Side-chain swaps in a nanobody against a Flavobacterium OmpA-like domain

The target was an OmpA-like domain-containing protein from Flavobacterium: MKNINFYQNTFAITPESNEALNDLLFVMQNNPTLKIEIQGHICCVSSDRRKLSLERAKQVRRFLAAKGIELTRVSVTGFGINHPIYPIPEANEEQAAANRRVEIEILSK

The starting nanobody, numbered sequentially like the target rather than by an antibody scheme, was: QVQLVESGGGLVQAGGSLRLSCAASGFTTDVWRMEWYRQAPGKEREGVARILEEGHGTRYADSVKGRFTISRDNAKNTVYLQMNSLKPEDTAVYYCNVGYGTNSGLSFSYWGQGTQVTVSA

Co-folded model of the target and the binder:
Amino acid sequence: MKNINFYQNTFAITPESNEALNDLLFVMQNNPTLKIEIQGHICCVSSDRRKLSLERAKQVRRFLAAKGIELTRVSVTGFGINHPIYPIPEANEEQAAANRRVEIEILSK
Amino acid sequence: QVQLVESGGGLVQAGGSLRLSCAASGFTTDVWRMEWYRQAPGKEREGVARILEEGHGTRYADSVKGRFTISRDNAKNTVYLQMNSLKPEDTAVYYCNVGYGTNSGLSFSYWGQGTQVTVSA
């Protein structure tokens, strides 16, 4: 599964995510009424990490805003560890990377 | 254009069974995650069941384990929810939610419109 991804325990976006970020920008530019929610997630546990998941979502919104996308079209939320793909604690790094993600919910067209 | 078509809801007596379907179309890449949620009157929407690509990674809400089975047909991009031993507390609008990717690896999610399930005593 490809995704906009982050280095573990950070909101630093990996270089492998640049293509996905640019494609999100393209989608937003070519669909001017599209509204989305950017949803941040973390892996692994354990302490108060909801702030990190929100900051991940904010990084993606910040990228879009810097490229001219109106902030009214982009909401953000952080789910911490509350919506994992795989059960936490994860069985391996592949599962941890899958949980450590940003997802894009389409709110309206 | 992406589209979700839910079907199979209806009225059923307690102890009965229903099978919900959600057909996903218009996606340019594989739908990697398919989920069922439900929302009863006055309650928040809750997750019911989830299945990942290739049929592994199933997960169920505790309230439905042993009674509900999620499955998918990847060739048809369709997810099913077999609901057995239905109880009045299963009454809700059931929503399909899919997670899908694009060629560049974006991960989108999209909600269906919902199908009503009513379980009478």
């Amino acid at each position: 599964m490809k995704n906009i991804n982050f280095y573990q325990n950070t909101f630093a976006i990996t270089p492998e995510s640049n293509e996905a970020l640019n494609d999100l920008l393209f989608v937003m530019q070519n669909n001017p009424t599209l509204k989305i929610e950017i949803q941040g997630h973390i892996c692994c546990v354990s302490s108060d990490r909801r702030k990190l998941s929100l900051e991940r979502a904010k990084q993606v919104r910040r990228f879009l805003a810097a490229k001219g996308i109106e902030l009214t079209r982009v909401s953000v939320t952080g789910f911490g560890i509350n919506h994992p793909i795989y059960p936490i604690p994860e069985a391996n790094e592949e599962q941890a990377a899958a949980n450590r993600r940003v997802e894009i919910e389409i709110l309206s067209k | 254009q992406v589209q979700l078509v839910e079907s199979g809801g209806g009225l059923v007596q307690a102890g009965g069974s229903l099978r919900l379907s959600c057909a996903a179309s218009g996606f340019t890449t594989d739908v990697w995650r398919m989920e069922w949620y439900r929302q009863a009157p006055g309650k928040e929407r809750e997750g019911v069941a989830r299945i990942l690509e290739e049929g592994h990674g199933t997960r169920y809400a505790d309230s439905v384990k042993g009674r509900f089975t999620i499955s998918r047909d990847n060739a048809k991009n369709t997810v099913y929810l077999q609901m057995n031993s239905l109880k009045p507390e299963d009454t809700a609008v059931y929503y399909c939610n899919v997670g899908y990717g694009t060629n560049s690896g974006l991960s989108f999610s999209y909600w269906g419109q919902g199908t009503q399930v009513t379980v009478s005593a």

Every structure and binding outcome described here was predicted by a computational model, not measured.

1. The first mutant was R50S+L52V+S107Y+S109W. In CDR2, R50 had hydrogen-bonded to the backbone of target I85, and L52 had rested on target Y86. In CDR3, S107 had paired backbone to backbone with target I104, and S109 with target I104 and I106. The calculation strongly disfavored the mutant relative to the starting design. No reliable complex emerged, and the blame could not be assigned to any one swap.

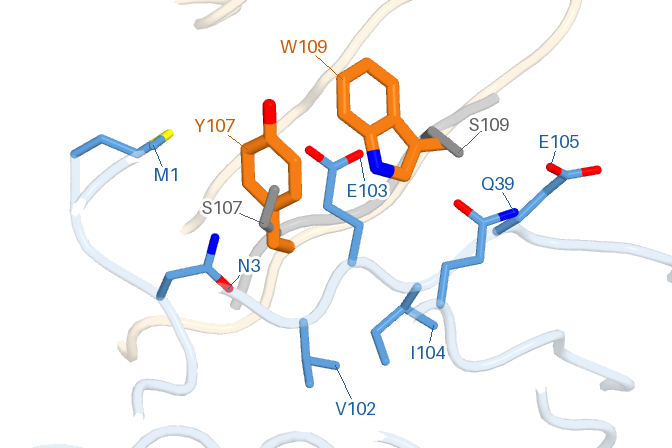
S109W and S107Y are overlaid on the starting pose near target N3, E103 and E105, with old side chains gray, new ones orange and target residues blue. The close-ups each come from a single predicted structure, whose polar contacts are dashed; the text follows the consensus of the predictions, so the two can differ.

2. S109L changed only the serine whose backbone bonded to the target strand at I104 and I106. It was disfavored by the calculation. The nanobody could not be placed with confidence, and since leucine can make the same backbone bonds, the contacts left the result unexplained.

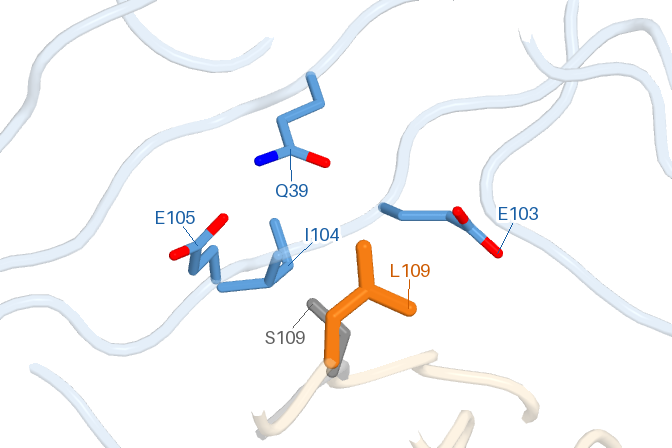
S109L is shown with target Q39, E103, I104 and E105.

3. F108H replaced the CDR3 ring that lay against target L24, I104 and I106. This swap was heavily disfavored, and no dependable pose was found. Histidine is smaller and more polar than phenylalanine, so it probably suited these three aliphatic side chains poorly.

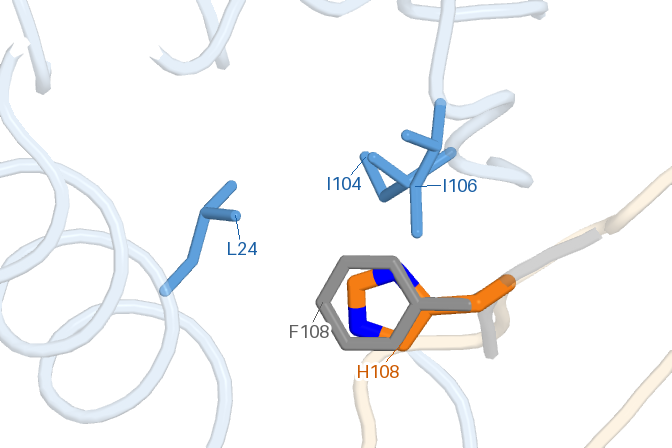
F108H is laid onto the starting pose beside target L24, I104 and I106.

4. Next came R50F+L52V+S104M+F108Y. The two CDR2 residues had met target I85 and Y86, and F108 the hydrophobic patch. S104 had sat against target helix residues E19 and D23, hydrogen-bonding to D23. The calculation disfavored the combination by a wide margin and gave no trustworthy complex. Losing the serine hydroxyl or adding one at the hydrophobic patch may have hurt, but neither change was isolated.

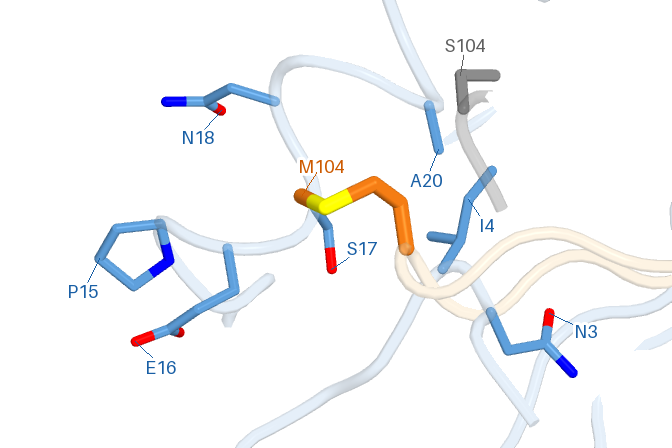
S104M is superimposed on the starting pose with target N3, I4, N18 and A20.

5. L52Q+L106V+F108S+S109N altered the contact with target Y86, the leucine lying on target D23 and L24, the phenylalanine on the patch and a strand-pairing serine. The mutant was strongly disfavored. Its placement was uncertain, plausibly because shrinking both L106 and F108 withdrew much of the nonpolar cover from target L24.

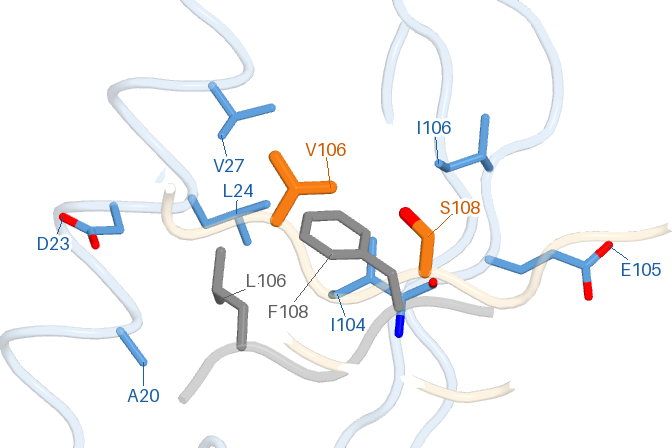
L106V and F108S are mapped onto the starting pose near target D23, L24, I104 and I106.

6. S107W put a large ring where serine had offered only a backbone bond to target I104. The calculation strongly favored it, and it became the current lead. W107 kept that bond, packed against target M1, N3, R101 and E103, and hydrogen-bonded to the backbone of target K2. The broad indole apparently reached surface that serine had left unused, outweighing the loss of a backbone bond between binder G105 and target N3.

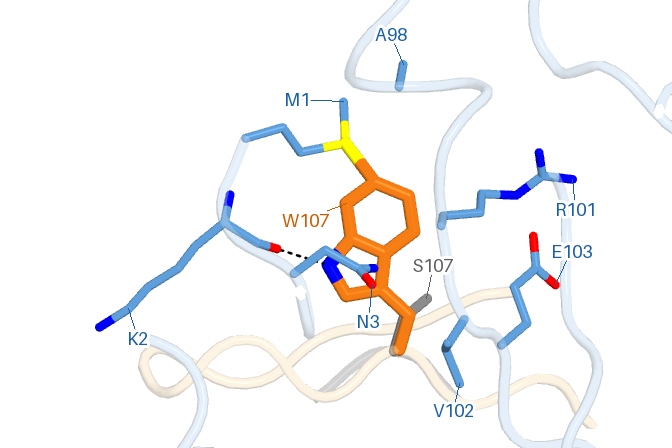
S107W is shown among target M1, K2, N3, R101 and E103.

7. W107Q exchanged that indole, which spanned the target's first residues and its strand, for an amide. Against the current lead, this was disfavored. Q107 retained the backbone bond to target I104 but packed only on target N3, suggesting that the breadth of the ring mattered beyond the backbone pairing.

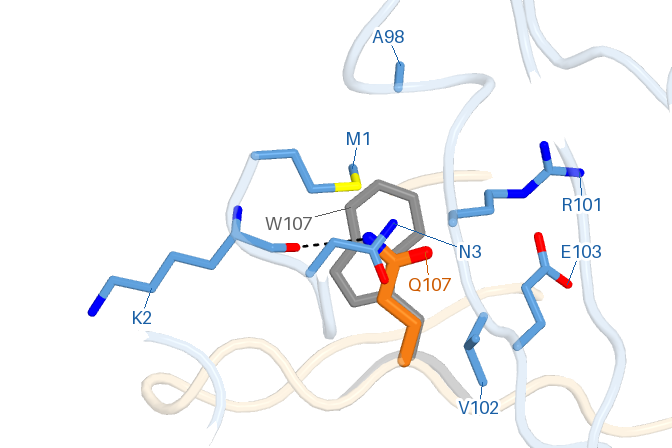
W107Q appears with target M1, K2, N3, R101 and E103.

8. L52F enlarged the CDR2 leucine resting on target Y86. The calculation disfavored it sharply. F52 lay on target I85 instead, binder R50 lost its bond to that residue's backbone, and binder V2 and Y110 lost the hydrogen bonds they made to target K109 in the current lead. The bulkier ring may have shifted how the whole nanobody sat.

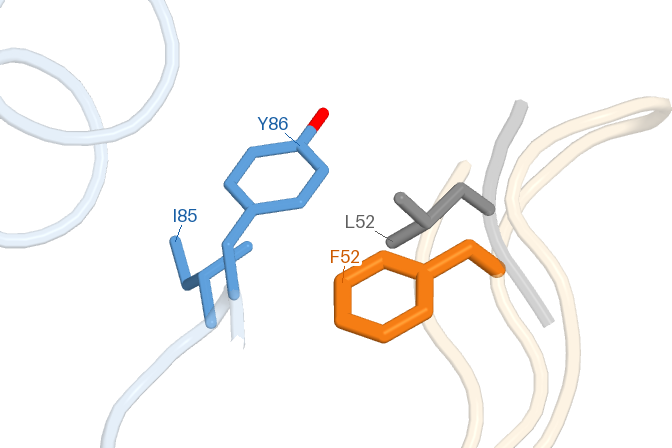
L52F is shown beside target I85 and Y86.

9. R50P+S104H+F108M+S109G changed residues that had engaged, respectively, the target's I85 backbone, acidic helix, hydrophobic patch and strand. This set was strongly disfavored, with no credible binding mode. Proline restricts a backbone and glycine loosens it, so altered local structure may have compounded the changed contacts.

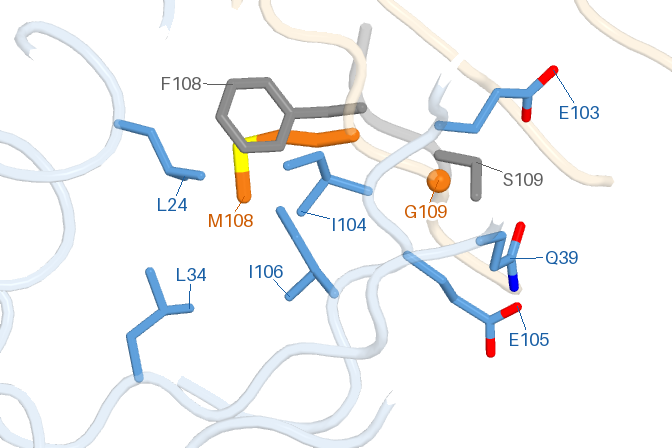
F108M and S109G are overlaid on the earlier pose near target L24, I104, E105 and I106.

10. Y100V shortened a CDR3 residue that only grazed target I106. It was heavily disfavored by the calculation. V100 made no lasting contact, and binder V2, R59 and S104 lost interactions with target K109, I85 and D23, respectively, while binder R50 and G105 gained bonds to the backbones of target P84 and I4. The tyrosine's own contact hardly explained this, so an indirect effect on loop shape seemed possible.

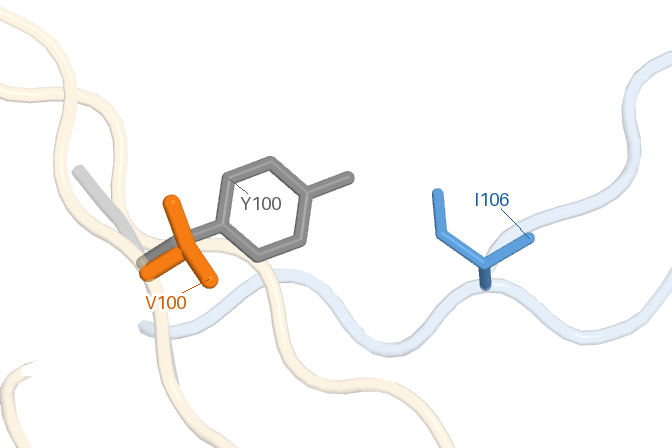
Y100V is shown with target I106.

11. In S104G+F108Y+S109L+Y110F, the first three swaps fell on contacts with the target's helix, patch and strand. The last removed the hydroxyl from Y110, which had lain against target I106 and K109 and hydrogen-bonded to the lysine. The calculation strongly disfavored the mutant and could not dock it convincingly. Giving up hydrogen-bonding groups at both 104 and 110 was one possible cause.

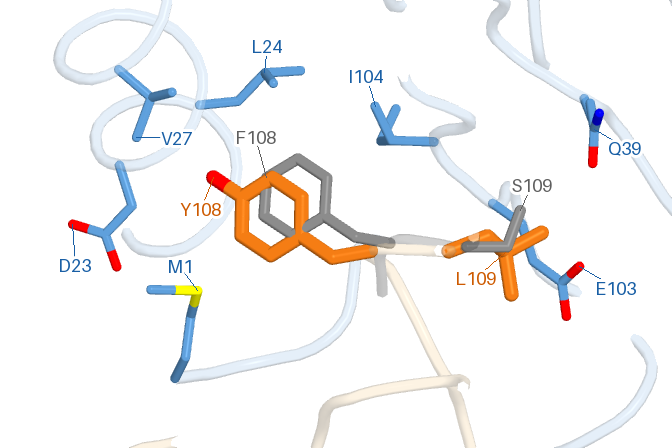
S109L and F108Y appear with target D23, L24, Q39, E103 and I104.

12. L52G removed the side chain that leaned on target Y86. The swap was disfavored by a large margin, and the pose became unreliable. Taken with L52F, this suggested that the site needed some nonpolar bulk, of about leucine's size and shape.

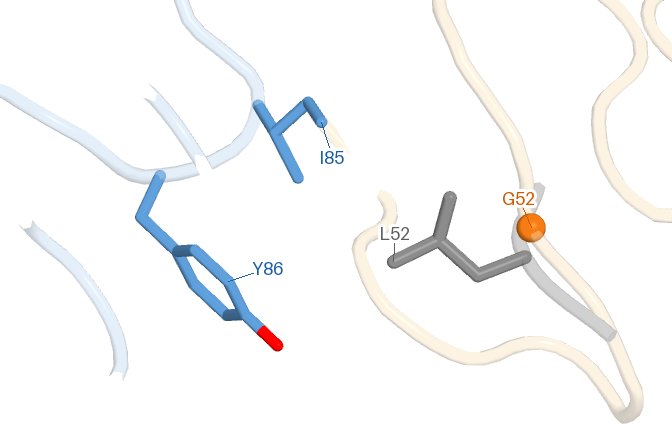
L52G is shown next to target I85 and Y86.

13. Y110H changed just the tyrosine touching target I106 and K109. The calculation strongly disfavored it, leaving no secure pose to inspect. As at binder position 108, a smaller, more polar ring was probably a poor partner for target I106.

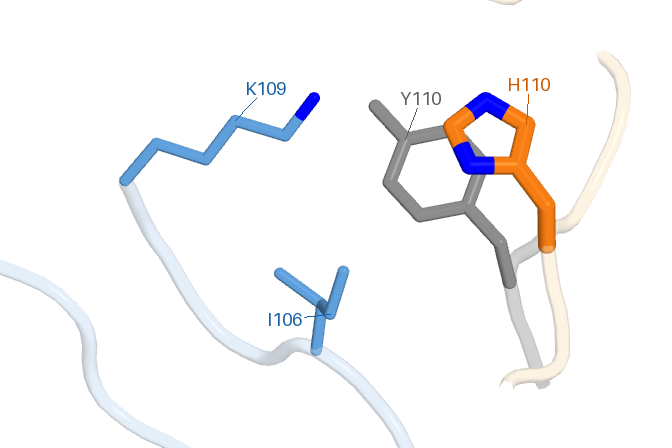
Y110H is drawn with target I106 and K109.

14. G99L added a side chain at a CDR3 glycine that had no persistent target contact. This mutant was favored by the calculation and became the current lead, carrying G99L+S107W. L99 packed against target E103, and binder W32 picked up contact with target M1. Leucine probably filled space beside the glutamate's methylene groups, and may also have steadied the loop.

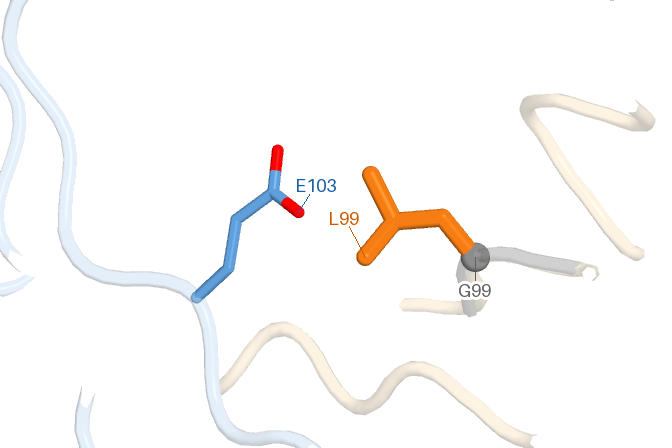
G99L is shown beside target E103.

15. L99N replaced that leucine on target E103 with a polar residue of similar shape. It was strongly disfavored. N99 only brushed E103, binder W32 came away from target M1 and I85, and binder S104 stopped packing on target D23. New contacts with target I4, P84 and E105 evidently did not compensate. Nonpolar packing seemed to be what position 99 needed, even beside a charged residue.

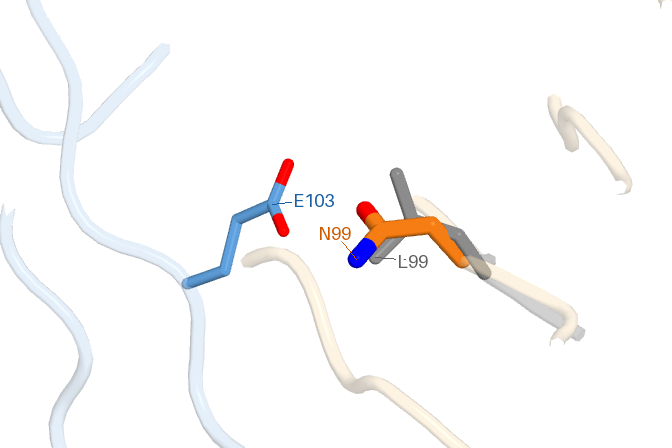
L99N is drawn with target E103.

16. R50Q neutralized the arginine that hydrogen-bonded to the backbone of target I85. The calculation neither favored nor disfavored it, and the current lead stayed. Q50 only skimmed target P84 and I85, while binder L52 gained packing on I85. The arginine's bond was apparently either dispensable or offset by that packing.

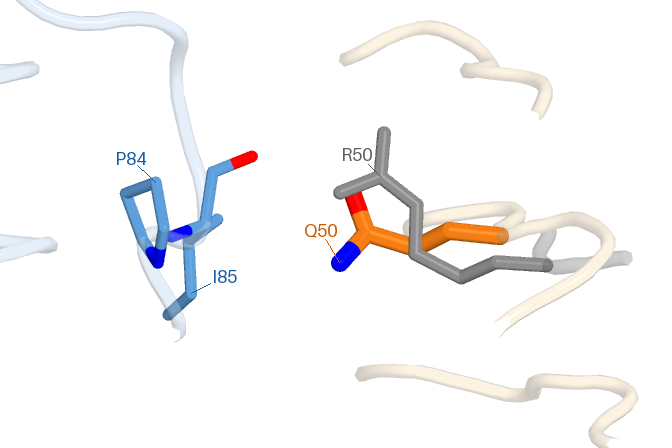
R50Q appears beside target P84 and I85.

17. D30R+R50Q+Y100R+S109L spanned all three CDRs. D30 had made no stable contact, R50 had bonded to target I85, Y100 had grazed target I106, and S109 had paired with the target strand. The calculation favored this mutant, and all four swaps entered the current lead. L109 kept the backbone pairing and added packing on target E105. Neither new arginine held a target contact, and Q50 touched only lightly. Binder L52 and R59 gained packing on target I85 and P87, while binder W32 and F108 lost it on target I85 and L24. The leucine's packing or the added positive charge near an acidic surface may have helped, but no swap could be credited alone. Since S109L had been disfavored in the starting design, its effect probably depended on context.

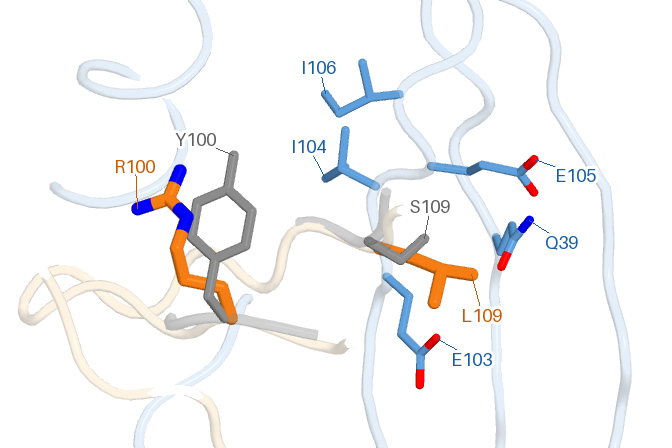
S109L and Y100R are shown with target Q39, E103, I104, E105 and I106.

18. S104F replaced the serine that sat against target E19 and D23 and hydrogen-bonded to the aspartate. The swap was heavily disfavored by the calculation, and no reliable complex was predicted. A large nonpolar ring cannot donate that bond, and it probably crowded the acidic face of the helix.

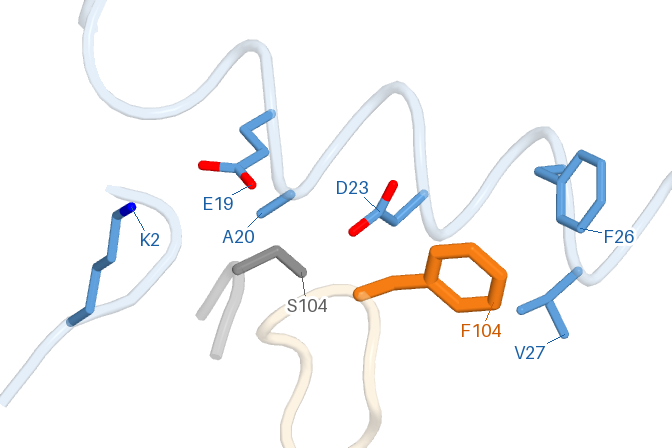
S104F is laid onto the earlier pose near target E19, A20 and D23.

19. L99N+N103R+S104R+L106Q lay wholly within CDR3. L99 had packed on target E103, N103 had scarcely reached target K2, S104 had met target E19 and D23, and L106 had covered target A20, D23 and L24. The calculation strongly disfavored the mutant and could not position it confidently. L99N had already been costly alone and may have sufficed here, so the result said little about the other swaps.

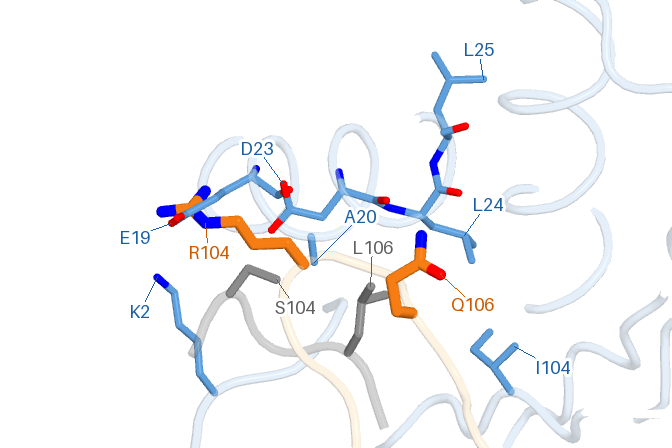
S104R and L106Q are overlaid on the earlier pose with target E19, A20, D23 and L24.

The best design was mutant 17, which carried D30R+R50Q+G99L+Y100R+S107W+S109L and was strongly favored over the start, with a confidently predicted interface. Its sequence was: QVQLVESGGGLVQAGGSLRLSCAASGFTTRVWRMEWYRQAPGKEREGVAQILEEGHGTRYADSVKGRFTISRDNAKNTVYLQMNSLKPEDTAVYYCNVLRGTNSGLWFLYWGQGTQVTVSA

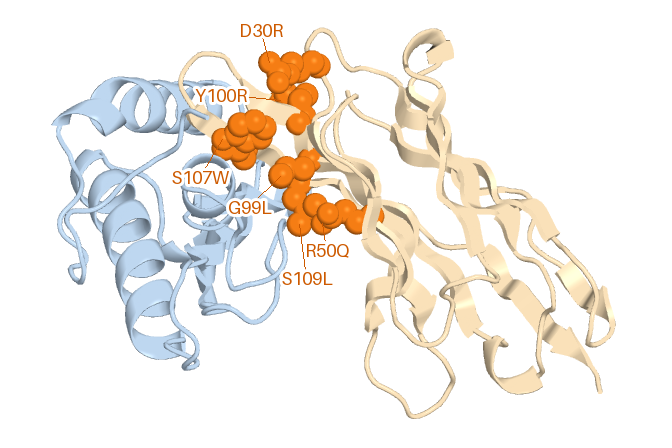
The final complex is shown with the target pale blue, the binder pale orange and the side chains that differ from the start as orange spheres.

The predictions favored a binder whose CDR3 paired its backbone, at positions 107 and 109, with the target strand at I104 and I106, and surrounded that pairing with large side chains. The best-supported choices were tryptophan at 107, reaching target M1 to N3, and leucine at 99, against target E103. Binder F108 and Y110 covered the strand's isoleucines with aromatic rings. Binder L109 and W111 lay on target E105, and binder L106 on the helix, although their separate benefits were not established.

Around that core, the calculation preferred a small hydrogen-bonding serine at 104, facing target D23, and a medium-sized aliphatic leucine at 52, against target I85 and Y86. Position 50 accepted arginine or glutamine. Binder R33 formed a salt bridge with target E103, and binder H56 and R59 hydrogen-bonded to the target loop from P84 to Y86, but these three were never varied.

The swaps to avoid, as modelled, were histidine at 108 or 110, glutamine at 107, asparagine at 99, phenylalanine at 104, and either glycine or phenylalanine at 52. Valine at 100 was also strongly disfavored, so even a position that hardly met the target could not be changed freely.